# Swapping residues in an antibody against ferrous iron transport protein A

The starting design is an antibody Fv whose loops sit across several strands and neighbouring loops of ferrous iron transport protein A from Clostridia. All structures and binding effects here are computed, not measured, and may be mistaken.

Target: MPISMATVGTAYTIKKISGNTEVRSHLKSMGFNEGTEVKLITQLDGDVIIHVKESRVAINKDQARHILV

Starting design: VH: QVQLVQSGGGLVKPGGSLRLSCAASGFTFSDSYMSWIRQAPGKGLEWVSDISYNSGYIEYADFVKGRLTISRDNVKNSMYLHMNSLRVEDTAVYYCARGSVKFSVWGQGTLVTVSA VL: EIVMTQSPGTLSLSPGETATLSCRASQMVQSKYLAWYQQRRGQAPRLLIYGASNRKTDTPDRFRGSGSGTDFILTISRLEPEDFAVYYCQYPLSPHSTFGQGTKLEIK

Folding the sequences together gives this model.
């Protein structure tokens, strides 16, 4: 499922990063990799805020749908 | 009207404990992120902790880890800050606030004084 | 960690003048998360501006937020007596929420 549909605060492991090369490269540069632990923090104003690698990272819904857990 | 009403402050000795309370009204508390922010006398604002609507996500500032515990009771529309092992440097006005990204509603503040 | 540095520390002006308050981030930030707060003496802070430039509904239009990247400005035109207060900028992804150290706007 996309991370945007996850339970807030539950730890998930990324199974797949989908999308084209540009989308995948951008998400990887922000710390989103297959096998990485993530938690959904909140969704606000069209953005999804995610805890990854000790950081809070904000991405839009179009990007977030490519993070599959 | 949207309101946060705080209680539970006071004077304690170093090593002591307090529980701060924050009671919400005028909005759906169970849908809201809640935060604690503090301000030492004459100093600026310092984020302390936040808690998600379901208590599933909780974070603490590094300077309070292991000593402070945030909690909430969605039946009573209340949030709490359990403070243990208090130090003189914890002396501050503690504010509860609605939000985690931006703080749209603030309580009136509760003074906590830690003094030998 | 992202540090928010406000300048000047204190700004002394008279009613009717225009105040310009600066907030600088130690690295690039997303302006949609930059917020400004006002704290009058003896009161809790209140949200004035969010998203760098969006006024909260009860914020007078003489308050204007601007900037992007690392440099953000709060401009207060036609200062009223109630505007003499401390102002804080805030960014929530630093990785936690962080505030600038504040700018005190005091009456000359």
């Amino acid at each position: 499922m996309p991370i945007s549909m996850a339970t807030v605060g539950t730890a998930y492991t990324i199974k797949k990063i989908s999308g084209n090369t540009e989308v995948r490269s951008h998400l990887k540069s922000m710390g989103f990799n297959e096998g990485t632990e993530v938690k959904l923090i909140t969704q606000l104003d069209g953005d999804v805020i995610i805890h990854v690698k000790e950081s809070r990272v904000a991405i839009n819904k179009d990007q977030a749908r490519h993070i599959l857990v | 009207q949207v309101q946060l009403v705080q209680s539970g402050g006071g004077l304690v000795k170093p090593g002591g404990s307090l529980r701060l309370s924050c009671a919400a009204s005028g909005f759906t508390f169970s849908d809201s992120y809640m935060s604690w922010i503090r301000q030492a006398p004459g100093k600026g604002l310092e984020w302390v902790s936040d808690i998600s609507y379901n208590s599933g996500y909780i974070e603490y500032a590094d300077f309070v880890k292991g000593r402070l515990t945030i909690s909430r009771d969605n039946v009573k529309n209340s949030m709490y800050l359990h403070m243990n092992s208090l130090r003189v440097e914890d002396t501050a006005v503690y504010y509860c606030a609605r939000g985690s990204v931006k703080f749209s509603v603030w309580g009136q503040g509760t003074l906590v004084t830690v003094s030998a | 960690e992202i540090v928010m540095t406000q300048s000047p520390g204190t700004l002394s002006l008279s009613p009717g003048e225009t105040a310009t308050l600066s907030c600088r981030a130690s690295q690039m930030v997303q302006s949609k998360y930059l917020a400004w707060y006002q704290q009058r003496r003896g009161q809790a802070p209140r949200l004035l501006i969010y998203g760098a430039s969006n006024r909260k509904t009860d914020t007078p239009d003489r308050f204007r937020g601007s900037g992007s990247g690392t440099d953000f400005i709060l401009t207060i035109s036609r200062l009223e007596p109630e505007d003499f207060a401390v102002y804080y900028c805030q960014y929530p992804l630093s990785p936690h929420s962080t505030f600038g150290q504040g700018t005190k706007l005091e009456i000359k």

Numbering runs sequentially along each chain. H: and L: mark the binder's heavy and light chains, and target residues have no prefix.

H:Y33 and H:Y57 lie against I41, H:Y53 against V8, and H:V101 against L44. H:D50 and H:E59 form salt bridges with R56, which L:L93 also touches. L:K32 and L:Y33 hold the acidic D47.

## Mutant 1

What happens with L to K at position L:93, in CDR-L3?

Result: The mutant ranks lower than the starting design. The leucine rests against R56, whereas the lysine version cannot be placed reliably on the target. A positive charge beside that arginine is probably repelled.

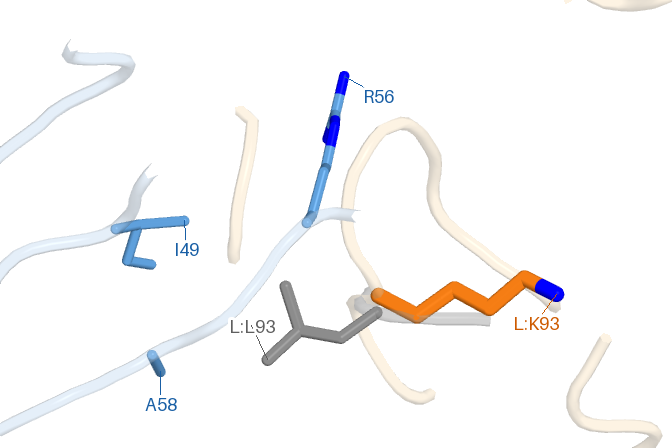
L to K at position L:93, overlaid on the earlier pose near I49, R56 and A58, with the old side chain gray, the new one orange and target residues blue. Each close-up shows one of several predicted models, with close polar atoms joined by dashes; only those that persist from model to model count as bonds in the text.

## Mutant 2

How does Y to R at position H:57, in CDR-H2, fare?

Result: It ranks worse, and its binding mode is uncertain. The tyrosine spreads over G9, K39, I41 and H51. Arginine gives up that broad ring and may bring unwelcome positive charge near K39.

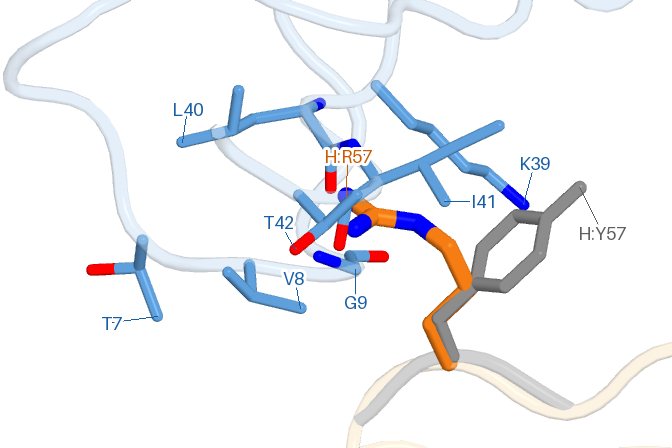
Y to R at position H:57, overlaid on the earlier pose near G9, K39 and I41.

## Mutant 3

What follows from Y to R at position H:33 in CDR-H1, with Y to F at H:53 and N to T at H:54 in CDR-H2?

Result: This is a poorer predicted binder, with no dependable placement. H:Y33 covers I41 and T42 and hydrogen-bonds to the I41 backbone, H:Y53 meets V8, and H:N54 grazes T7 and V8. Charge beside nonpolar I41 could be costly, but the swaps cannot be separated.

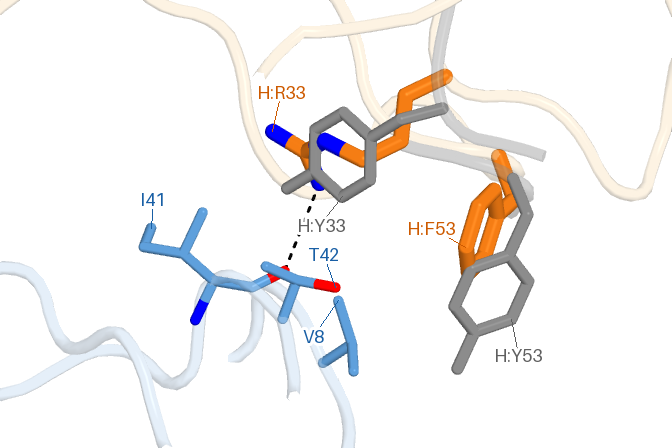
Y to R at position H:33 and Y to F at H:53, with V8, I41 and T42.

## Mutant 4

What does Y to I at position L:33, in CDR-L1, do?

Result: The swap is predicted to be deleterious. Tyrosine hydrogen-bonds to D47 and lies across D47, I49 and A58. With isoleucine no clear arrangement emerges, which suggests that a shorter, branched side chain cannot cover this patch as a ring does.

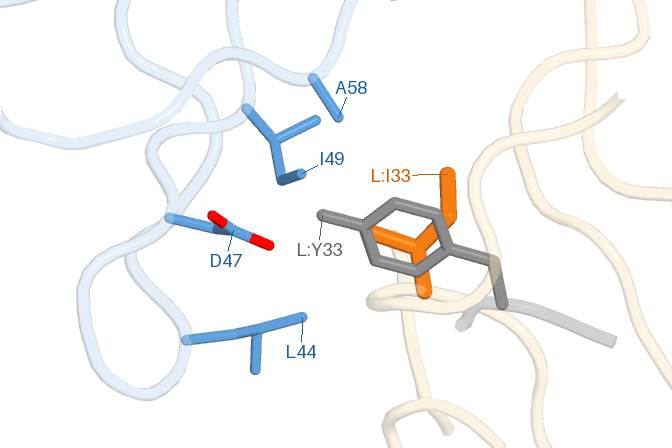
Y to I at position L:33, with L44, D47, I49 and A58.

## Mutant 5

What about the neighbouring swap, K to A at position L:32?

Result: The mutant is expected to be a weaker binder, and its placement is unresolved. Lysine leans on D47 and forms a salt bridge with it. Alanine has neither the reach nor the charge, so an anchor is probably lost.

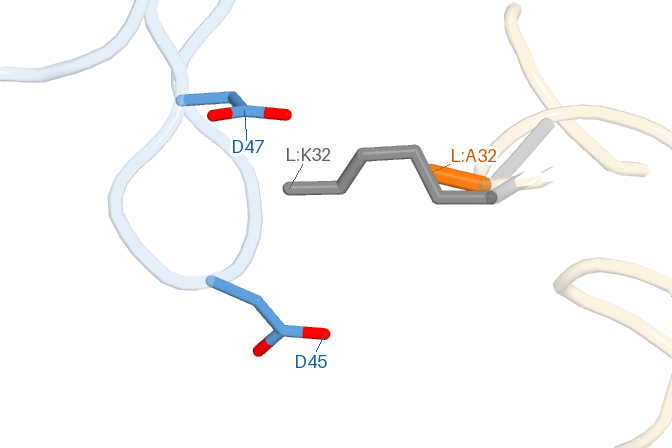
K to A at position L:32, with D45 and D47.

## Mutant 6

How does S to L at position H:100, in CDR-H3, compare?

Result: It ranks far higher and becomes the best design so far. Serine only brushes R56, while leucine reaches I41, and burying these nonpolar side chains together likely explains the gain. Elsewhere, L:K32 gains a hydrogen bond to the D45 backbone, H:Y57 leaves G9 and K39, and H:E59 loses its salt bridge with R56.

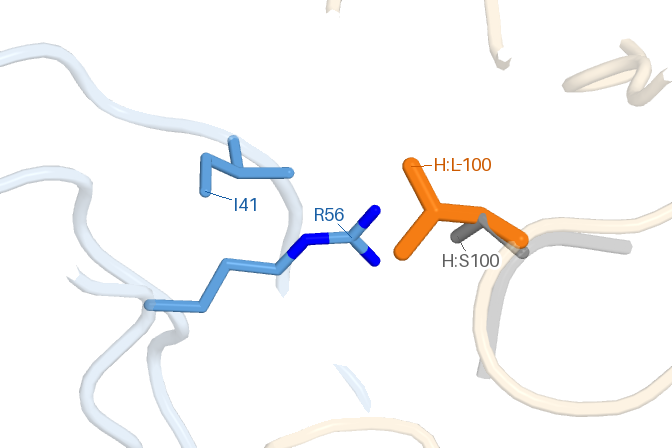
S to L at position H:100, with I41 and R56.

## Mutant 7

What comes of adding Y to L at position H:33, K to R at H:102 in CDR-H3, and L to F at L:93?

Result: The mutant ranks better, and all three swaps carry forward. H:L33 keeps T42 but gives up I41 and the hydrogen bond. H:R102 forms a salt bridge with D45, where lysine had no steady partner. L:F93 presses against I49, R56 and A58, which leucine only skims in mutant 6.

Contacts also form between H:N54 and V8, L:Y33 and D47, and L:H96 and R56, while L:Y33 leaves I49. No single swap can take the credit.

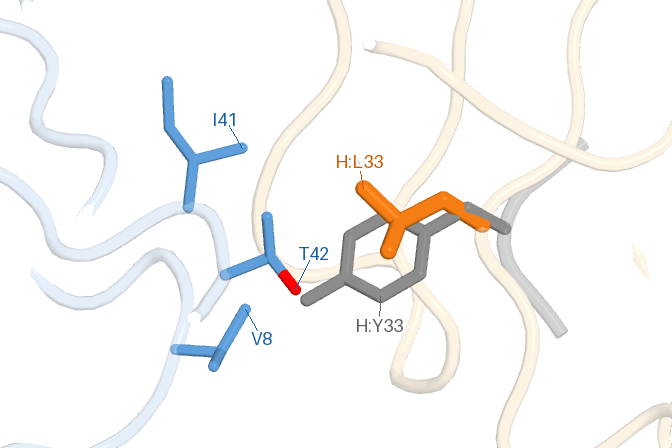
Y to L at position H:33, with V8, I41 and T42.

## Mutant 8

What is the effect of Y to F at position H:53, with F to I at L:93 and S to R at L:97 in CDR-L3?

Result: It ranks far worse than mutant 7. H:F53 still meets V8, and L:I93 trades I49 for V57 as L:Y33 regains I49. L:R97 sits against R56, which serine hardly reached, while L:P95 loses S55 and L:H96 loses R56. Repulsion between the arginines is a plausible cause, though untested alone.

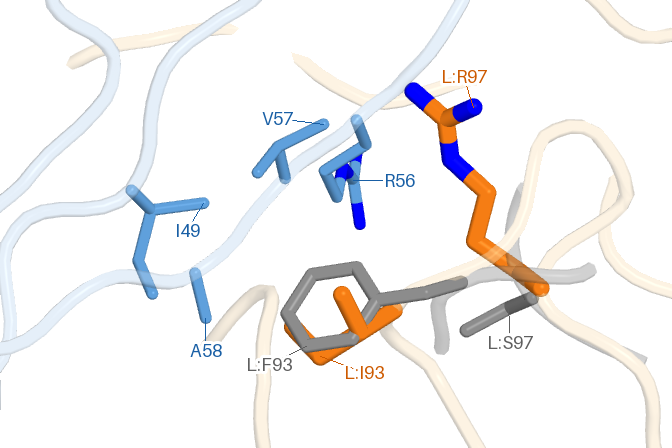
F to I at position L:93 and S to R at L:97, with I49, R56, V57 and A58.

## Mutant 9

How do S to M at position H:52 and G to S at H:56, both in CDR-H2, fare alongside Y to R at L:33?

Result: This is a much poorer predicted binder, lacking a trustworthy pose. H:S52 and H:G56 sit at the fringe of the V8 loop, where larger residues may crowd. Arginine could in principle pair with D47, but it replaces a ring that covers both D47 and A58. Any of the three may contribute.

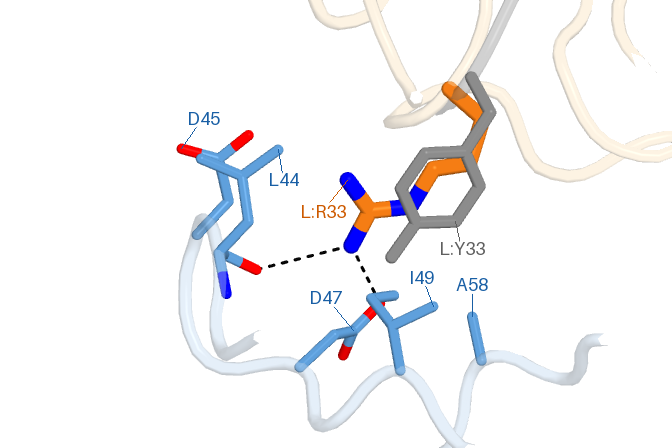
Y to R at position L:33, with D45, D47, I49 and A58.

## Mutant 10

What happens with L to I at position H:33, S to K at H:52 and L to I at H:100?

Result: The mutant ranks far lower, and its contacts cannot be assigned. H:L33 touches T42, and H:L100 now touches both I41 and R56. Isoleucine branches closer to the backbone and may fit these sites less well, while lysine adds bulk and charge near V8. Their separate effects are unknown.

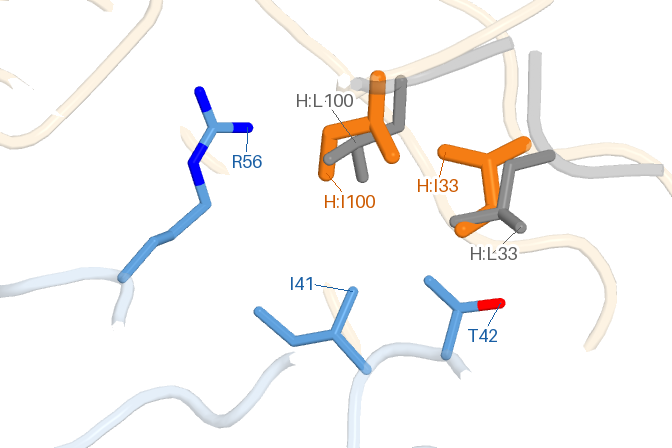
L to I at positions H:100 and H:33, with I41, T42 and R56.

## Mutant 11

What does P to V at position L:92, in CDR-L3, do?

Result: It ranks worse. The proline's backbone hydrogen-bonds to R56, whereas valine makes no lasting target contact. L:P95 also loses S55, and L:H96 loses R56. Proline's rigidity probably holds the loop in a shape that suits this strand.

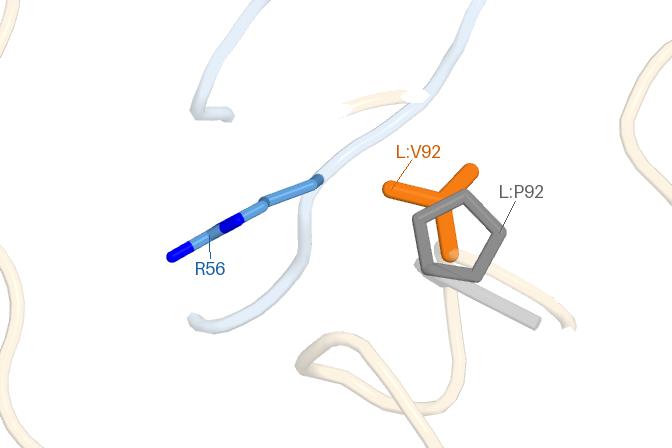
P to V at position L:92, with R56.

## Mutant 12

How does the combination of Y to L at position H:57, L to F at H:100 and Y to S at L:33 compare?

Result: It is expected to be a much weaker binder, and no convincing complex emerges. It removes one ring from I41 and H51 and another from D47 and A58, while putting a bulkier residue beside I41 and R56. Lost coverage, crowding or both could be responsible.

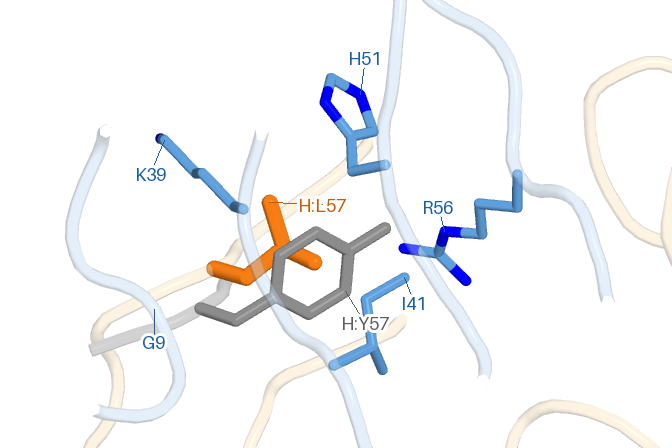
Y to L at position H:57, with G9, K39, I41, H51 and R56.

## Mutant 13

What follows from L to E at position H:100?

Result: The swap is predicted to be deleterious. Glutamate forms a salt bridge with R56 but abandons I41. H:L33 also loses T42, and L:P95 loses S55. Nonpolar contact with I41 seems worth more here than another charge pair.

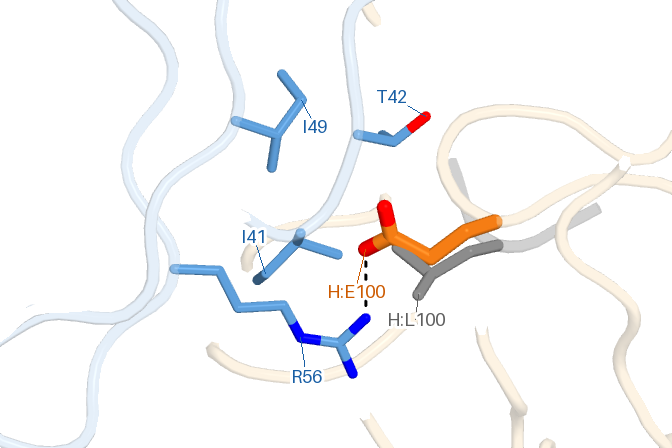
L to E at position H:100, with I41, T42, I49 and R56.

## Mutant 14

How does P to Q at position L:95, in CDR-L3, fare?

Result: It ranks higher than mutant 7 and becomes the best design so far. Proline rests on S55, while glutamine only grazes E54, S55 and R56. However, L:S94 gains a backbone-to-backbone hydrogen bond with R56, as L:H96 loses its contact there. Removing this proline may free the loop to pair with the target strand.

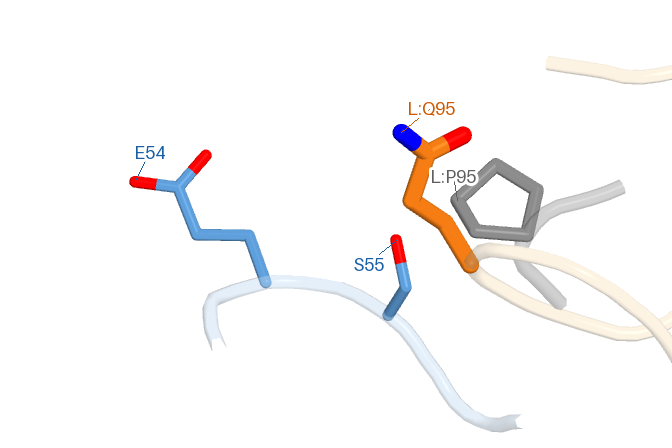
P to Q at position L:95, with E54 and S55.

## Mutant 15

What comes of Q to D at position L:30 in CDR-L1, with F to L at L:93 and S to G at L:94?

Result: This is a better predicted binder, and all three swaps carry forward. L:G94 keeps the backbone bond to R56. L:L93 retains R56 but gives up I49, V57 and A58, while L:Y33 picks up I49. L:D30 exchanges a faint touch on A58 for a place near the like-charged D47. These contacts do not readily explain the improvement.

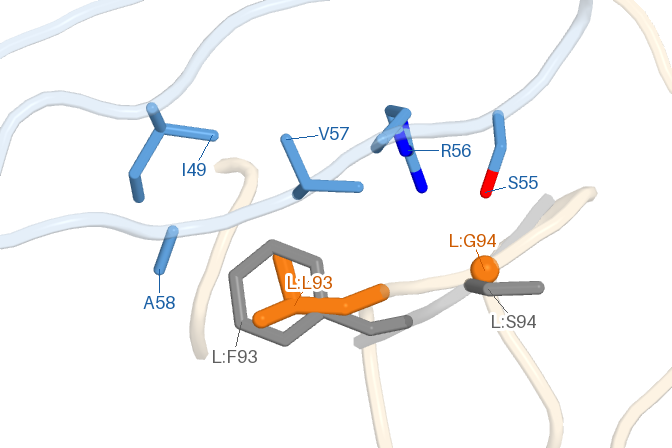
F to L at position L:93 and S to G at L:94, with I49, R56, V57 and A58.

## Mutant 16

What does L to E at position H:100 do in this background?

Result: It ranks lower than mutant 15. Both H:E100 and H:E59 gain salt bridges with R56, but leucine's contact with I41 disappears. As in mutant 13, added charge pairing apparently cannot repay that loss.

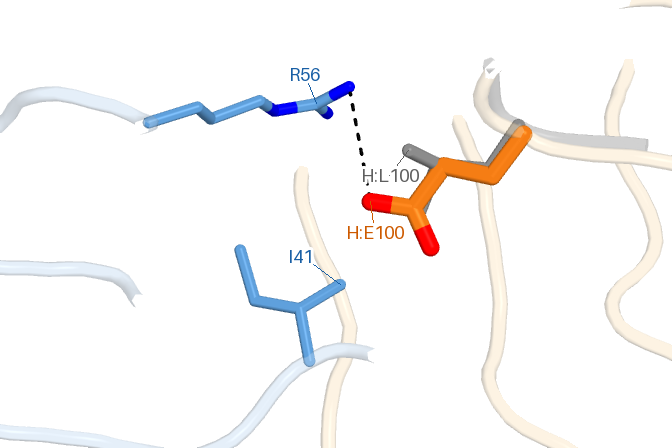
L to E at position H:100, with I41 and R56.

## Mutant 17

What is the effect of Y to F at position H:53, Y to F at L:33 and G to H at L:94?

Result: The combination is predicted to be about neutral and is not carried forward. H:F53 keeps V8, and L:H94 keeps the backbone bond to R56. L:F33 loses the hydrogen bond to D47 but still covers D47, I49 and A58, and L:D30 no longer sits close to D47. The ring at L:33 may matter more than its hydroxyl, although opposing effects could cancel.

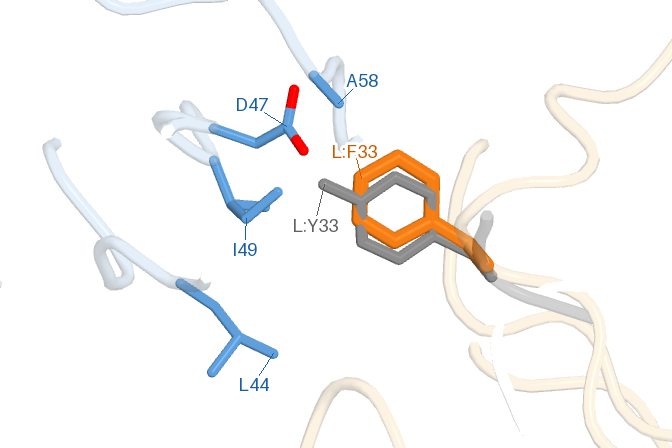
Y to F at position L:33, with L44, D47, I49 and A58.

## The overall best and what the target wants

Mutant 15 is the overall best and ranks far higher than the starting design.

Final design: VH: QVQLVQSGGGLVKPGGSLRLSCAASGFTFSDSLMSWIRQAPGKGLEWVSDISYNSGYIEYADFVKGRLTISRDNVKNSMYLHMNSLRVEDTAVYYCARGLVRFSVWGQGTLVTVSA VL: EIVMTQSPGTLSLSPGETATLSCRASQMVDSKYLAWYQQRRGQAPRLLIYGASNRKTDTPDRFRGSGSGTDFILTISRLEPEDFAVYYCQYPLGQHSTFGQGTKLEIK

Its new residues are H:L33, H:L100, H:R102, L:D30, L:G94 and L:Q95, with L:93 back at leucine. Its interface is predicted with confidence, although the earlier salt bridge from H:R102 to D45 is not among its main contacts.

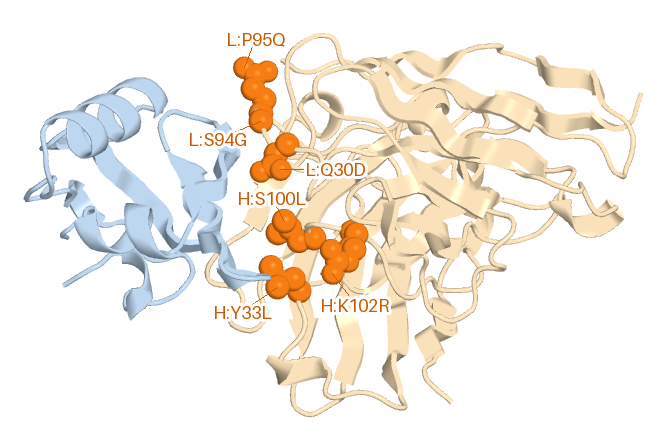
The whole final complex, with the target pale blue, the binder pale orange and side chains that differ from the start as orange spheres.

The predictions favor nonpolar cover around I41. Leucine at H:100 gives the clearest gain, supported by tyrosine at H:57 over I41 and H51. Nearby, H:L33 meets T42, H:V101 meets L44, and a ring at H:53 meets V8.

At D47, they favor a positive partner at L:32 and an aromatic ring at L:33 that also covers I49 and A58. At R56, they favor a salt bridge from H:D50, a nonpolar side chain at L:93, and backbone hydrogen bonds from L:92 and L:94. Proline at L:92 and glutamine at L:95 appear to suit that loop shape, while the bond from L:94 survives with serine, glycine or histidine.

The predictions disfavor positive CDR-L3 side chains beside R56, loss of the rings at L:33 or H:57, removal of the L:32 lysine, and trading the I41 contact at H:100 for a salt bridge.